# Tuning a nanobody against a NIPSNAP domain-containing protein

Target, a NIPSNAP domain-containing protein: MSAVFYEIRHYQARPGGRDAWVRYMEDVVLPFQAAGGMSVIASFIDEENPDGYVWIRRFEDEAQREELYAAIYESDRWRNEIRPAVMELLIPEATVVTRVVPTALSALR

Starting nanobody (VHH): EVQLVESGGGLVQAGGSLRLSCVASGIDIANYVFAWYRQPPGNERDWVATIDDDSTKYADSVKGRFTVSRDNAKNTLYLQMNSLEPEDTATYYCWDFDRAIWGQGTLVTVSS

The site is largely helical, with contributions from strands and loops. The binder's first two complementarity-determining loops, CDR1 and CDR2, meet a charged patch made of target Glu74, Arg79 and Arg83. CDR3 reaches from target Tyr69 and Arg9 to the less polar Met87, Pro92 and Thr95, while the framework touches target Glu93.

All structures and binding effects here come from computation, not measurement. Each design modifies the parent, meaning the best design so far. Residues belong to the binder unless labelled as the target's, and numbering is sequential along each chain rather than following an antibody scheme.

## Design 1

With p.Asp53Glu + p.Asp98Lys, predicted affinity worsens sharply. In the parent, Asp53 forms a salt bridge with target Arg83, and Asp98 makes backbone hydrogen bonds with target Arg9 and Tyr69. The variant cannot be placed reliably. Lysine may be repelled by target Arg9, but the two substitutions cannot be judged separately.

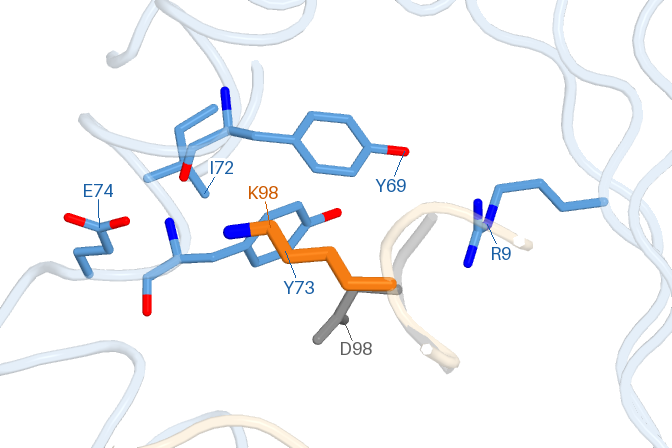
p.Asp98Lys overlaid on the parent's pose, with the old side chain gray, the new one orange and target residues, including Arg9 and Tyr69, blue. Each close-up shows one of several predicted models, with close polar atoms joined by dashes; the discussion ignores those that don't recur across predictions.

## Design 2

The p.Asn31Gln + p.Asp52Ala variant is expected to bind about as well as the parent, which is retained. Gln31 preserves the CDR1 hydrogen bonds with target Arg79 and Arg83 and adds packing against the former. Ala52 gives up a salt bridge to target Arg83, so that bridge seems either dispensable or compensated.

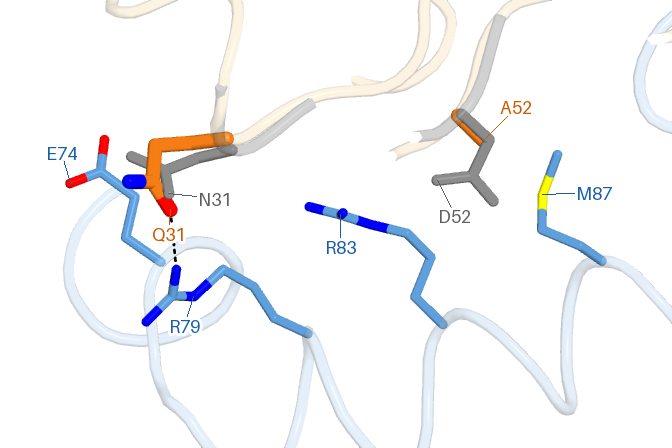
p.Asn31Gln + p.Asp52Ala beside target Glu74, Arg79, Arg83 and Met87.

## Design 3

Introducing p.Val33Leu + p.Ala100Leu makes the nanobody a weaker predicted binder. Leu33 lies against target Arg83 and Met87, as valine did, while position 100 shifts from target Val97 to Thr95. Some contacts appear elsewhere, but Asn31 loses its backbone bond with target Arg83 and Tyr32 leaves target Tyr73. The added bulk may displace CDR1.

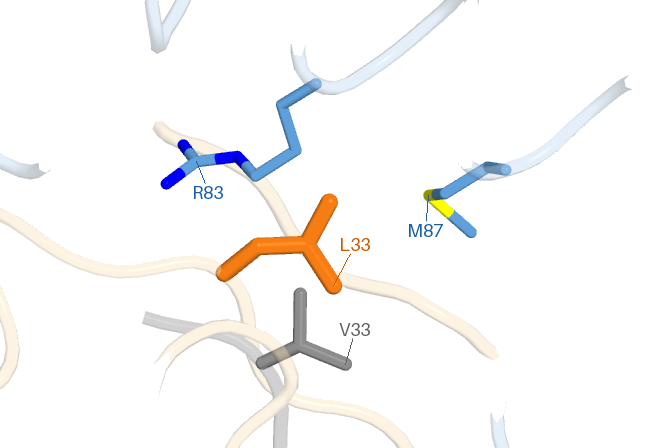
p.Val33Leu beside target Arg83 and Met87.

## Design 4

The modelled interaction of p.Ala30Ser + p.Asn31Gln + p.Tyr32Arg is far weaker than the parent's, with no dependable pose. Ala30 only grazed the target, and Gln31 was tolerated in design 2. Suspicion therefore falls on replacing Tyr32, which packed against target Tyr73 and Glu74 and hydrogen-bonded to the latter.

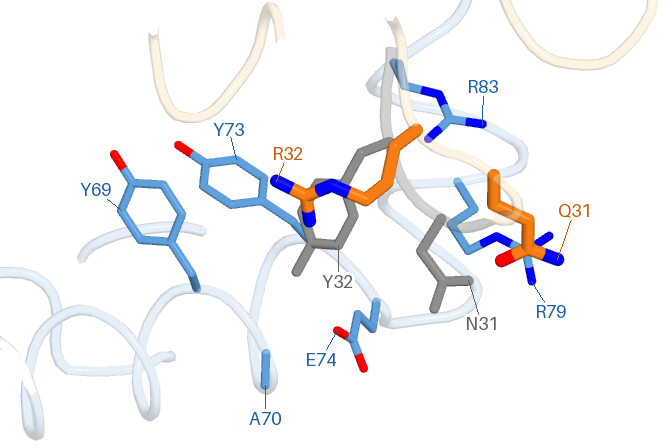
p.Asn31Gln + p.Tyr32Arg overlaid on the parent's pose, near target Tyr73, Glu74 and Arg79.

## Design 5

With p.Val33Ala + p.Phe97Arg + p.Asp98Asn, computed affinity falls. Ala33 loses most of valine's contact with target Arg83 and Met87. In CDR3, Arg97 still meets target Met87 and Pro92 but no longer Thr95, while Asn98 keeps the backbone bonds. Poorer nonpolar packing could explain the decline, as could the loss of Asp53's salt bridge.

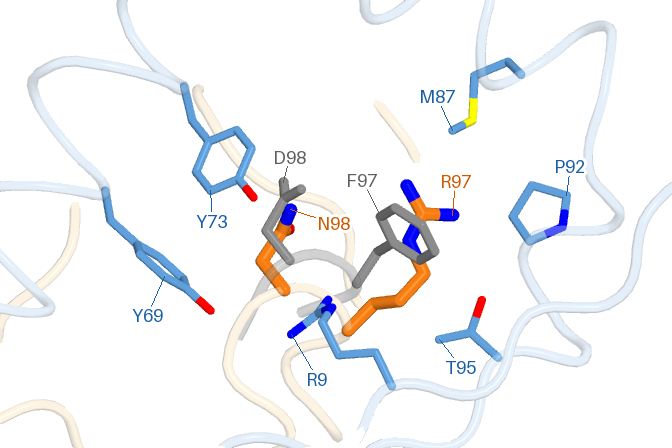
p.Phe97Arg + p.Asp98Asn among target Arg9, Tyr69, Met87, Pro92 and Thr95.

## Design 6

The p.Gly26Leu + p.Asn31Tyr variant is predicted to bind better and becomes the parent. Position 26 has no stable target contact before or after. Tyr31 drops the hydrogen bond to target Arg79 but keeps the contacts with target Glu74 and Arg83. Asp53 now forms a salt bridge with target Arg79, which may contribute, although framework Arg70 also approaches that positive charge.

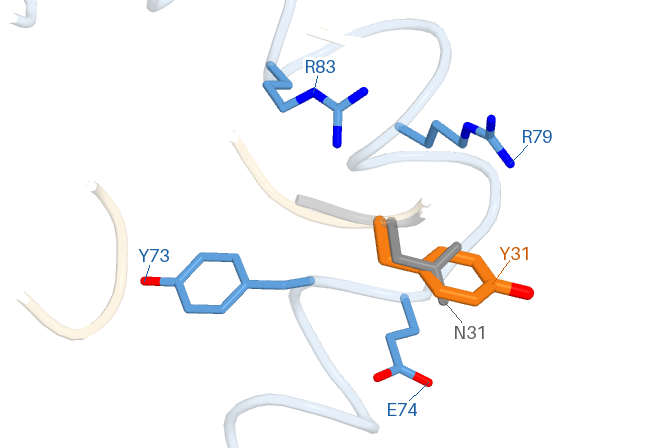
p.Asn31Tyr beside target Tyr73, Glu74, Arg79 and Arg83.

## Design 7

Introducing p.Tyr32Gly + p.Asp98Asn greatly weakens predicted binding. Asn98 retains its backbone bonds and adds packing against target Tyr73. Gly32, however, loses tyrosine's contacts with target Tyr73 and Glu74, and neighbouring Tyr31 loses its backbone bond with target Arg83. Glycine is the likelier cause, since it both removes a ring and makes a loop more flexible.

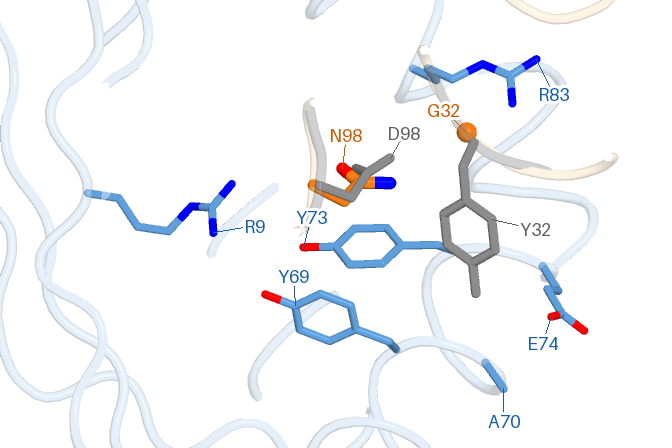
p.Tyr32Gly + p.Asp98Asn among target Arg9, Tyr69, Tyr73 and Glu74.

## Design 8

The modelled interaction of p.Asp98Asn + p.Arg99Gln gains strength, and both substitutions carry forward. Asn98 again picks up target Tyr73. Arg99 had a salt bridge with target Glu66 but sat near the positive target Arg65. Gln99 trades that bridge for hydrogen bonds with the arginine and stays against target Tyr69. Relief of repulsion may help, as may Phe97's new packing against target Tyr11 and Val86.

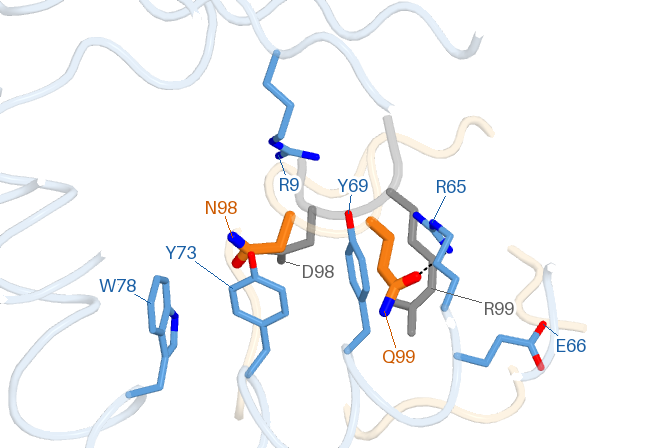
p.Asp98Asn + p.Arg99Gln among target Arg65, Glu66, Tyr69 and Tyr73.

## Design 9

With p.Tyr31Val + p.Phe97Asn, predicted affinity drops steeply, and no reliable pose emerges. In the parent, Tyr31 rests on target Glu74 and Arg79, while Phe97 fits among target Tyr11, Val86, Met87, Pro92 and Thr95. A small polar amide is probably a poor replacement for a ring in that mostly hydrophobic pocket.

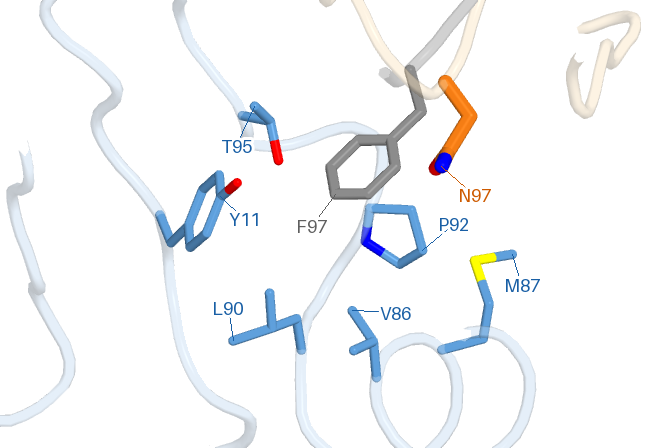
p.Phe97Asn among target Tyr11, Val86, Met87 and Pro92.

## Design 10

The p.Tyr32Trp + p.Phe97Ser variant is expected to bind far worse. Its placement is uncertain, so only the parent's contacts offer clues. Serine is too small to fill Phe97's pocket, and tryptophan may not reproduce Tyr32's fit against target Tyr73 and Glu74.

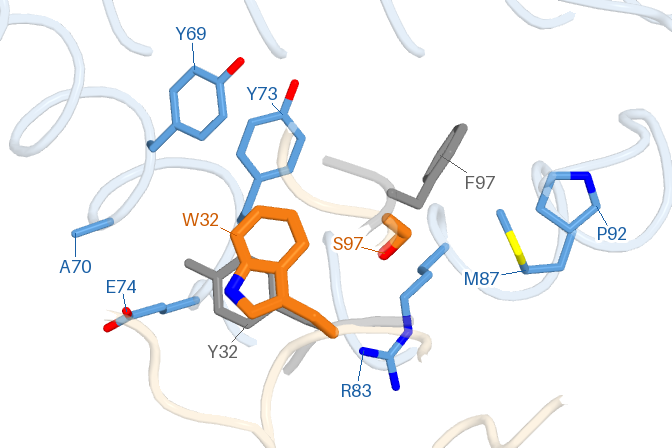
p.Tyr32Trp + p.Phe97Ser with target Tyr73, Glu74, Met87 and Pro92.

## Design 11

Introducing p.Asp28Glu + p.Tyr31Ala leaves predicted binding about the same, so the parent stays. Asp28 hardly reached the target, whereas the longer Glu28 forms a salt bridge with target Arg79 and a backbone bond with target Glu74, whose like charge lies close. Ala31 keeps tyrosine's contact partners, suggesting that position 31 can manage without a ring.

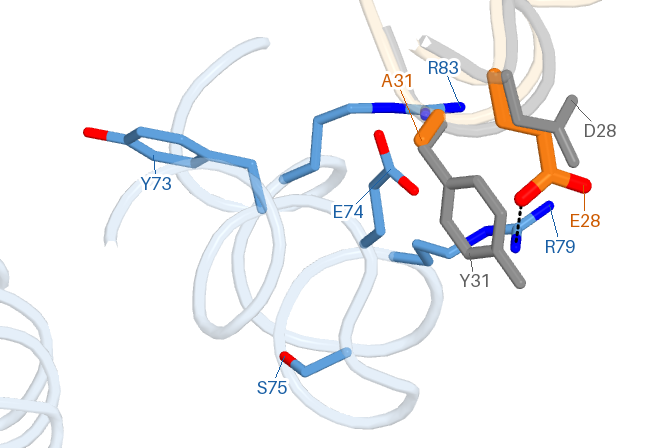
p.Asp28Glu + p.Tyr31Ala beside target Glu74, Arg79 and Arg83.

## Design 12

The computed interaction of p.Val33Trp + p.Phe97Gln + p.Gln99Asp is much weaker than the parent's. Trp33 adds contact with target Pro92, and Asp99 replaces hydrogen bonds to target Arg65 with a salt bridge. Gln97, however, retains only target Met87 from the pocket, and Trp47 and Lys57 both lose target Glu93. The new contacts apparently cannot repay these losses.

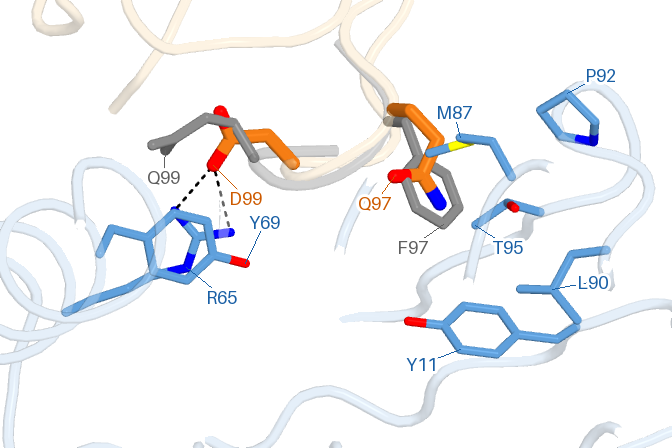
p.Phe97Gln + p.Gln99Asp with target Tyr11, Arg65, Tyr69 and Met87.

## Design 13

With p.Tyr31Val + p.Val33Pro + p.Phe97Gly, predicted affinity worsens greatly, and the complex has no trustworthy pose. Glycine leaves no side chain for Phe97's pocket. The other substitutions may also disturb CDR1, where Tyr31 met target Glu74 and Arg79, and Val33 met target Arg83 and Met87.

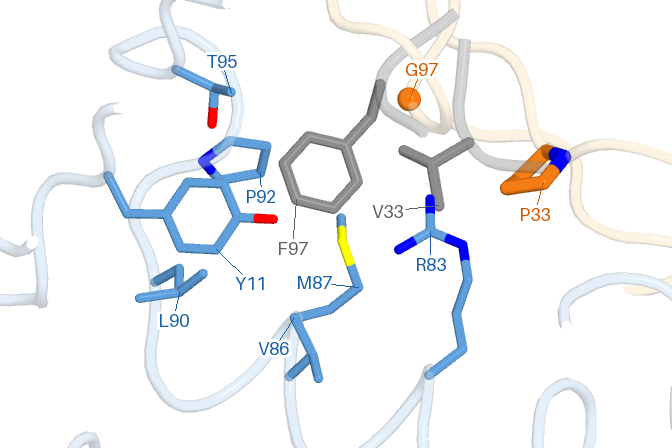
p.Val33Pro + p.Phe97Gly among target Tyr11, Arg83, Met87 and Pro92.

## Design 14

The p.Asp52Ser + p.Asp53Asn variant is predicted to bind worse. Both CDR2 salt bridges to target Arg83 disappear: Ser52 makes no lasting contact, and Asn53 only brushes the arginine. Since design 2 tolerated losing Asp52, this loop seems to benefit from keeping at least one acid.

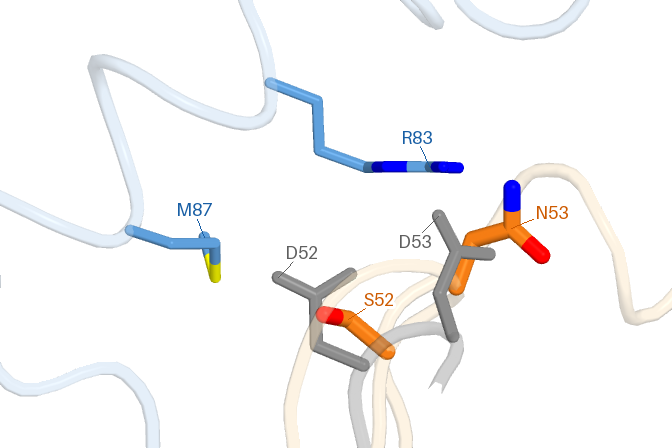
p.Asp52Ser + p.Asp53Asn beside target Arg83 and Met87.

## Design 15

Introducing p.Asp52Trp + p.Asp53Glu + p.Asn98Ile improves predicted binding, and this variant becomes the parent. Trp52 exchanges a salt bridge for packing against target Met87, while Glu53 pairs with both target Arg79 and Arg83. Ile98 loses the backbone bond with target Tyr69 but nestles against target Tyr69, Tyr73 and Trp78. Adding hydrophobic contact while preserving charge pairing plausibly explains the gain, though no single substitution can be credited.

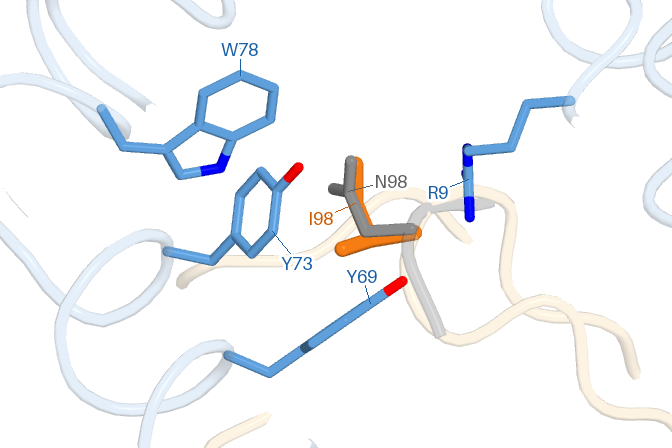
p.Asn98Ile among target Arg9, Tyr69, Tyr73 and Trp78.

## Design 16

The modelled interaction of p.Tyr32Phe + p.Phe97Gly loses a great deal of strength, leaving no well-defined pose. Phenylalanine keeps the ring at position 32 but lacks the hydroxyl that probably bonded to target Glu74. Glycine removes the ring that lay against target Tyr11, Val86, Pro92 and Thr95, presumably the larger loss.

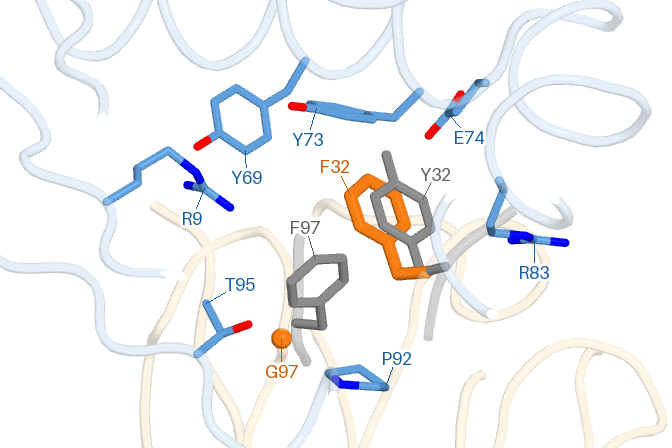
p.Tyr32Phe + p.Phe97Gly with target Tyr73, Glu74, Pro92 and Thr95.

## Design 17

With p.Thr50Tyr + p.Phe97Asn, computed affinity falls sharply. Thr50 in CDR2 scarcely met the target, whereas Tyr50 reaches target Met87 and Pro92. Asn97 keeps the backbone bond with target Arg9 but packs only against target Thr95. A new ring nearby does not appear to make up for the one taken from the pocket.

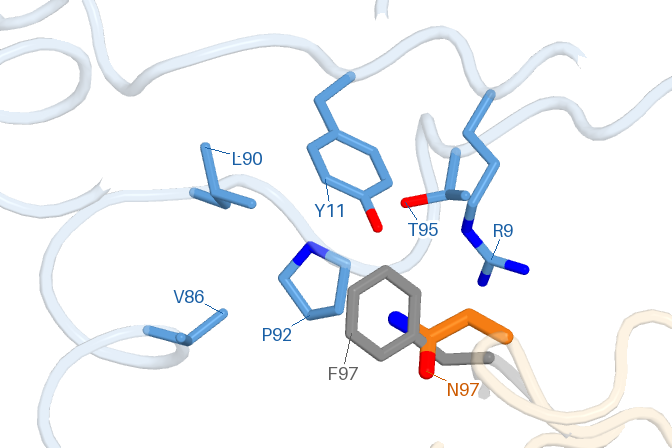
p.Phe97Asn among target Arg9, Tyr11, Val86, Pro92 and Thr95.

## Design 18

The p.Tyr32Asn + p.Val33Lys + p.Gln99Asp variant is expected to bind much worse. Without a reliable pose, the cause is uncertain. Asn32 removes the ring beside target Tyr73, Lys33 would put positive charge near target Arg83, and Asp99 replaces the amide that bonded to target Arg65.

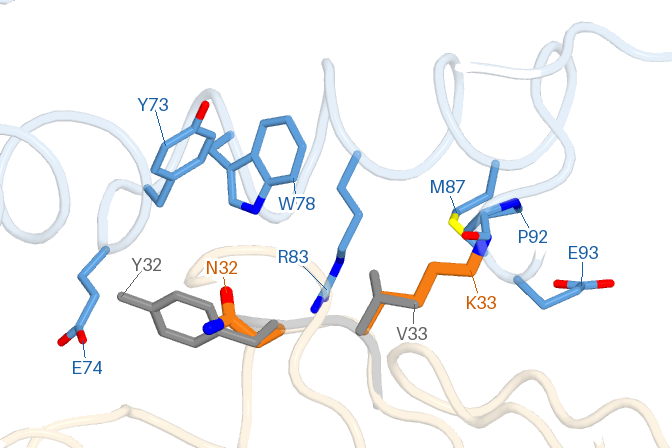
p.Tyr32Asn + p.Val33Lys overlaid on the parent's pose, near target Tyr73, Glu74, Arg83 and Met87.

## Design 19

Introducing p.Thr50Tyr + p.Lys57Pro + p.Ile98Asp makes predicted binding far weaker. Tyr50 gains packing and a hydrogen bond to target Glu93, while Pro57 loses a salt bridge to that residue. Asp98 bonds with target Trp78 and Arg83, but gives up packing against target Tyr69 and Trp78 and the backbone bond with target Arg9. Polar gains may not offset the lost hydrophobic contact, and proline could also strain CDR2.

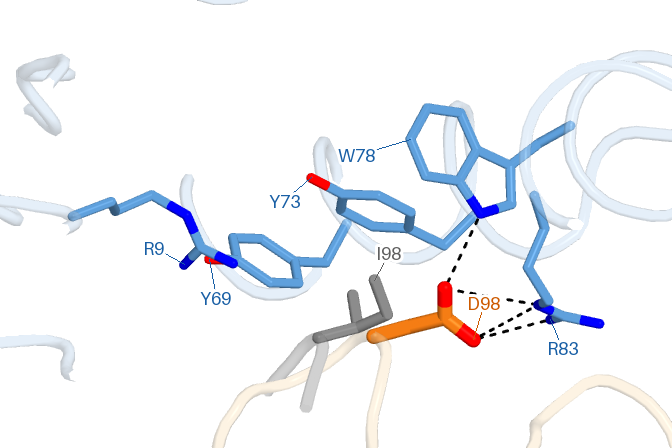
p.Ile98Asp among target Arg9, Tyr69, Tyr73, Trp78 and Arg83.

## The resulting nanobody

Design 15 is the best overall, with a confidently modelled interface and far better predicted binding than the start. It carries p.Gly26Leu + p.Asn31Tyr + p.Asp52Trp + p.Asp53Glu + p.Asp98Ile + p.Arg99Gln.

Final sequence: EVQLVESGGGLVQAGGSLRLSCVASLIDIAYYVFAWYRQPPGNERDWVATIWEDSTKYADSVKGRFTVSRDNAKNTLYLQMNSLEPEDTATYYCWDFIQAIWGQGTLVTVSS

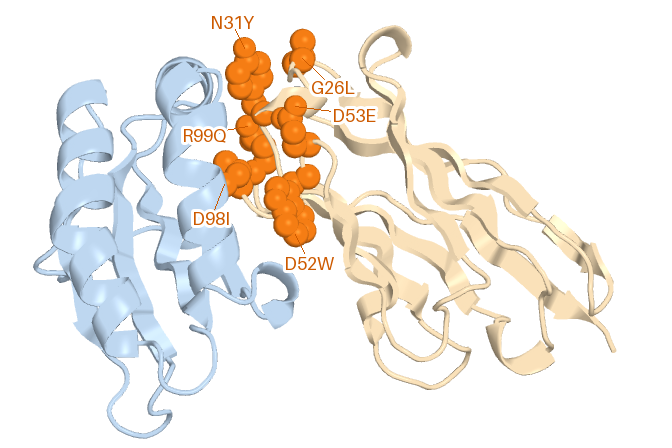
The whole final complex, with the target pale blue, the binder pale orange and side chains that differ from the start as orange spheres.

## What this target wants from a binder

The predictions favor two aromatic anchors: Phe97 among target Tyr11, Val86, Pro92 and Thr95, and Tyr32 against target Tyr73 and Glu74. Every design replacing either fares worse, as does every design replacing the compact, nonpolar Val33. None of the three is changed alone, so their importance is inferred from the recurring pattern.

Around these anchors, the predictions favor an acid at position 53 facing target Arg79 and Arg83, hydrophobic isoleucine at 98 against target Tyr69, Tyr73 and Trp78, and a neutral hydrogen-bonding glutamine at 99 beside target Arg65. Positions 31 and 52 appear more permissive, with aromatic side chains adding packing in the best design.

They argue against neutralizing both Asp52 and Asp53, placing positive charge beside the target's arginines, and giving up an anchor's packing for a new salt bridge or contact elsewhere.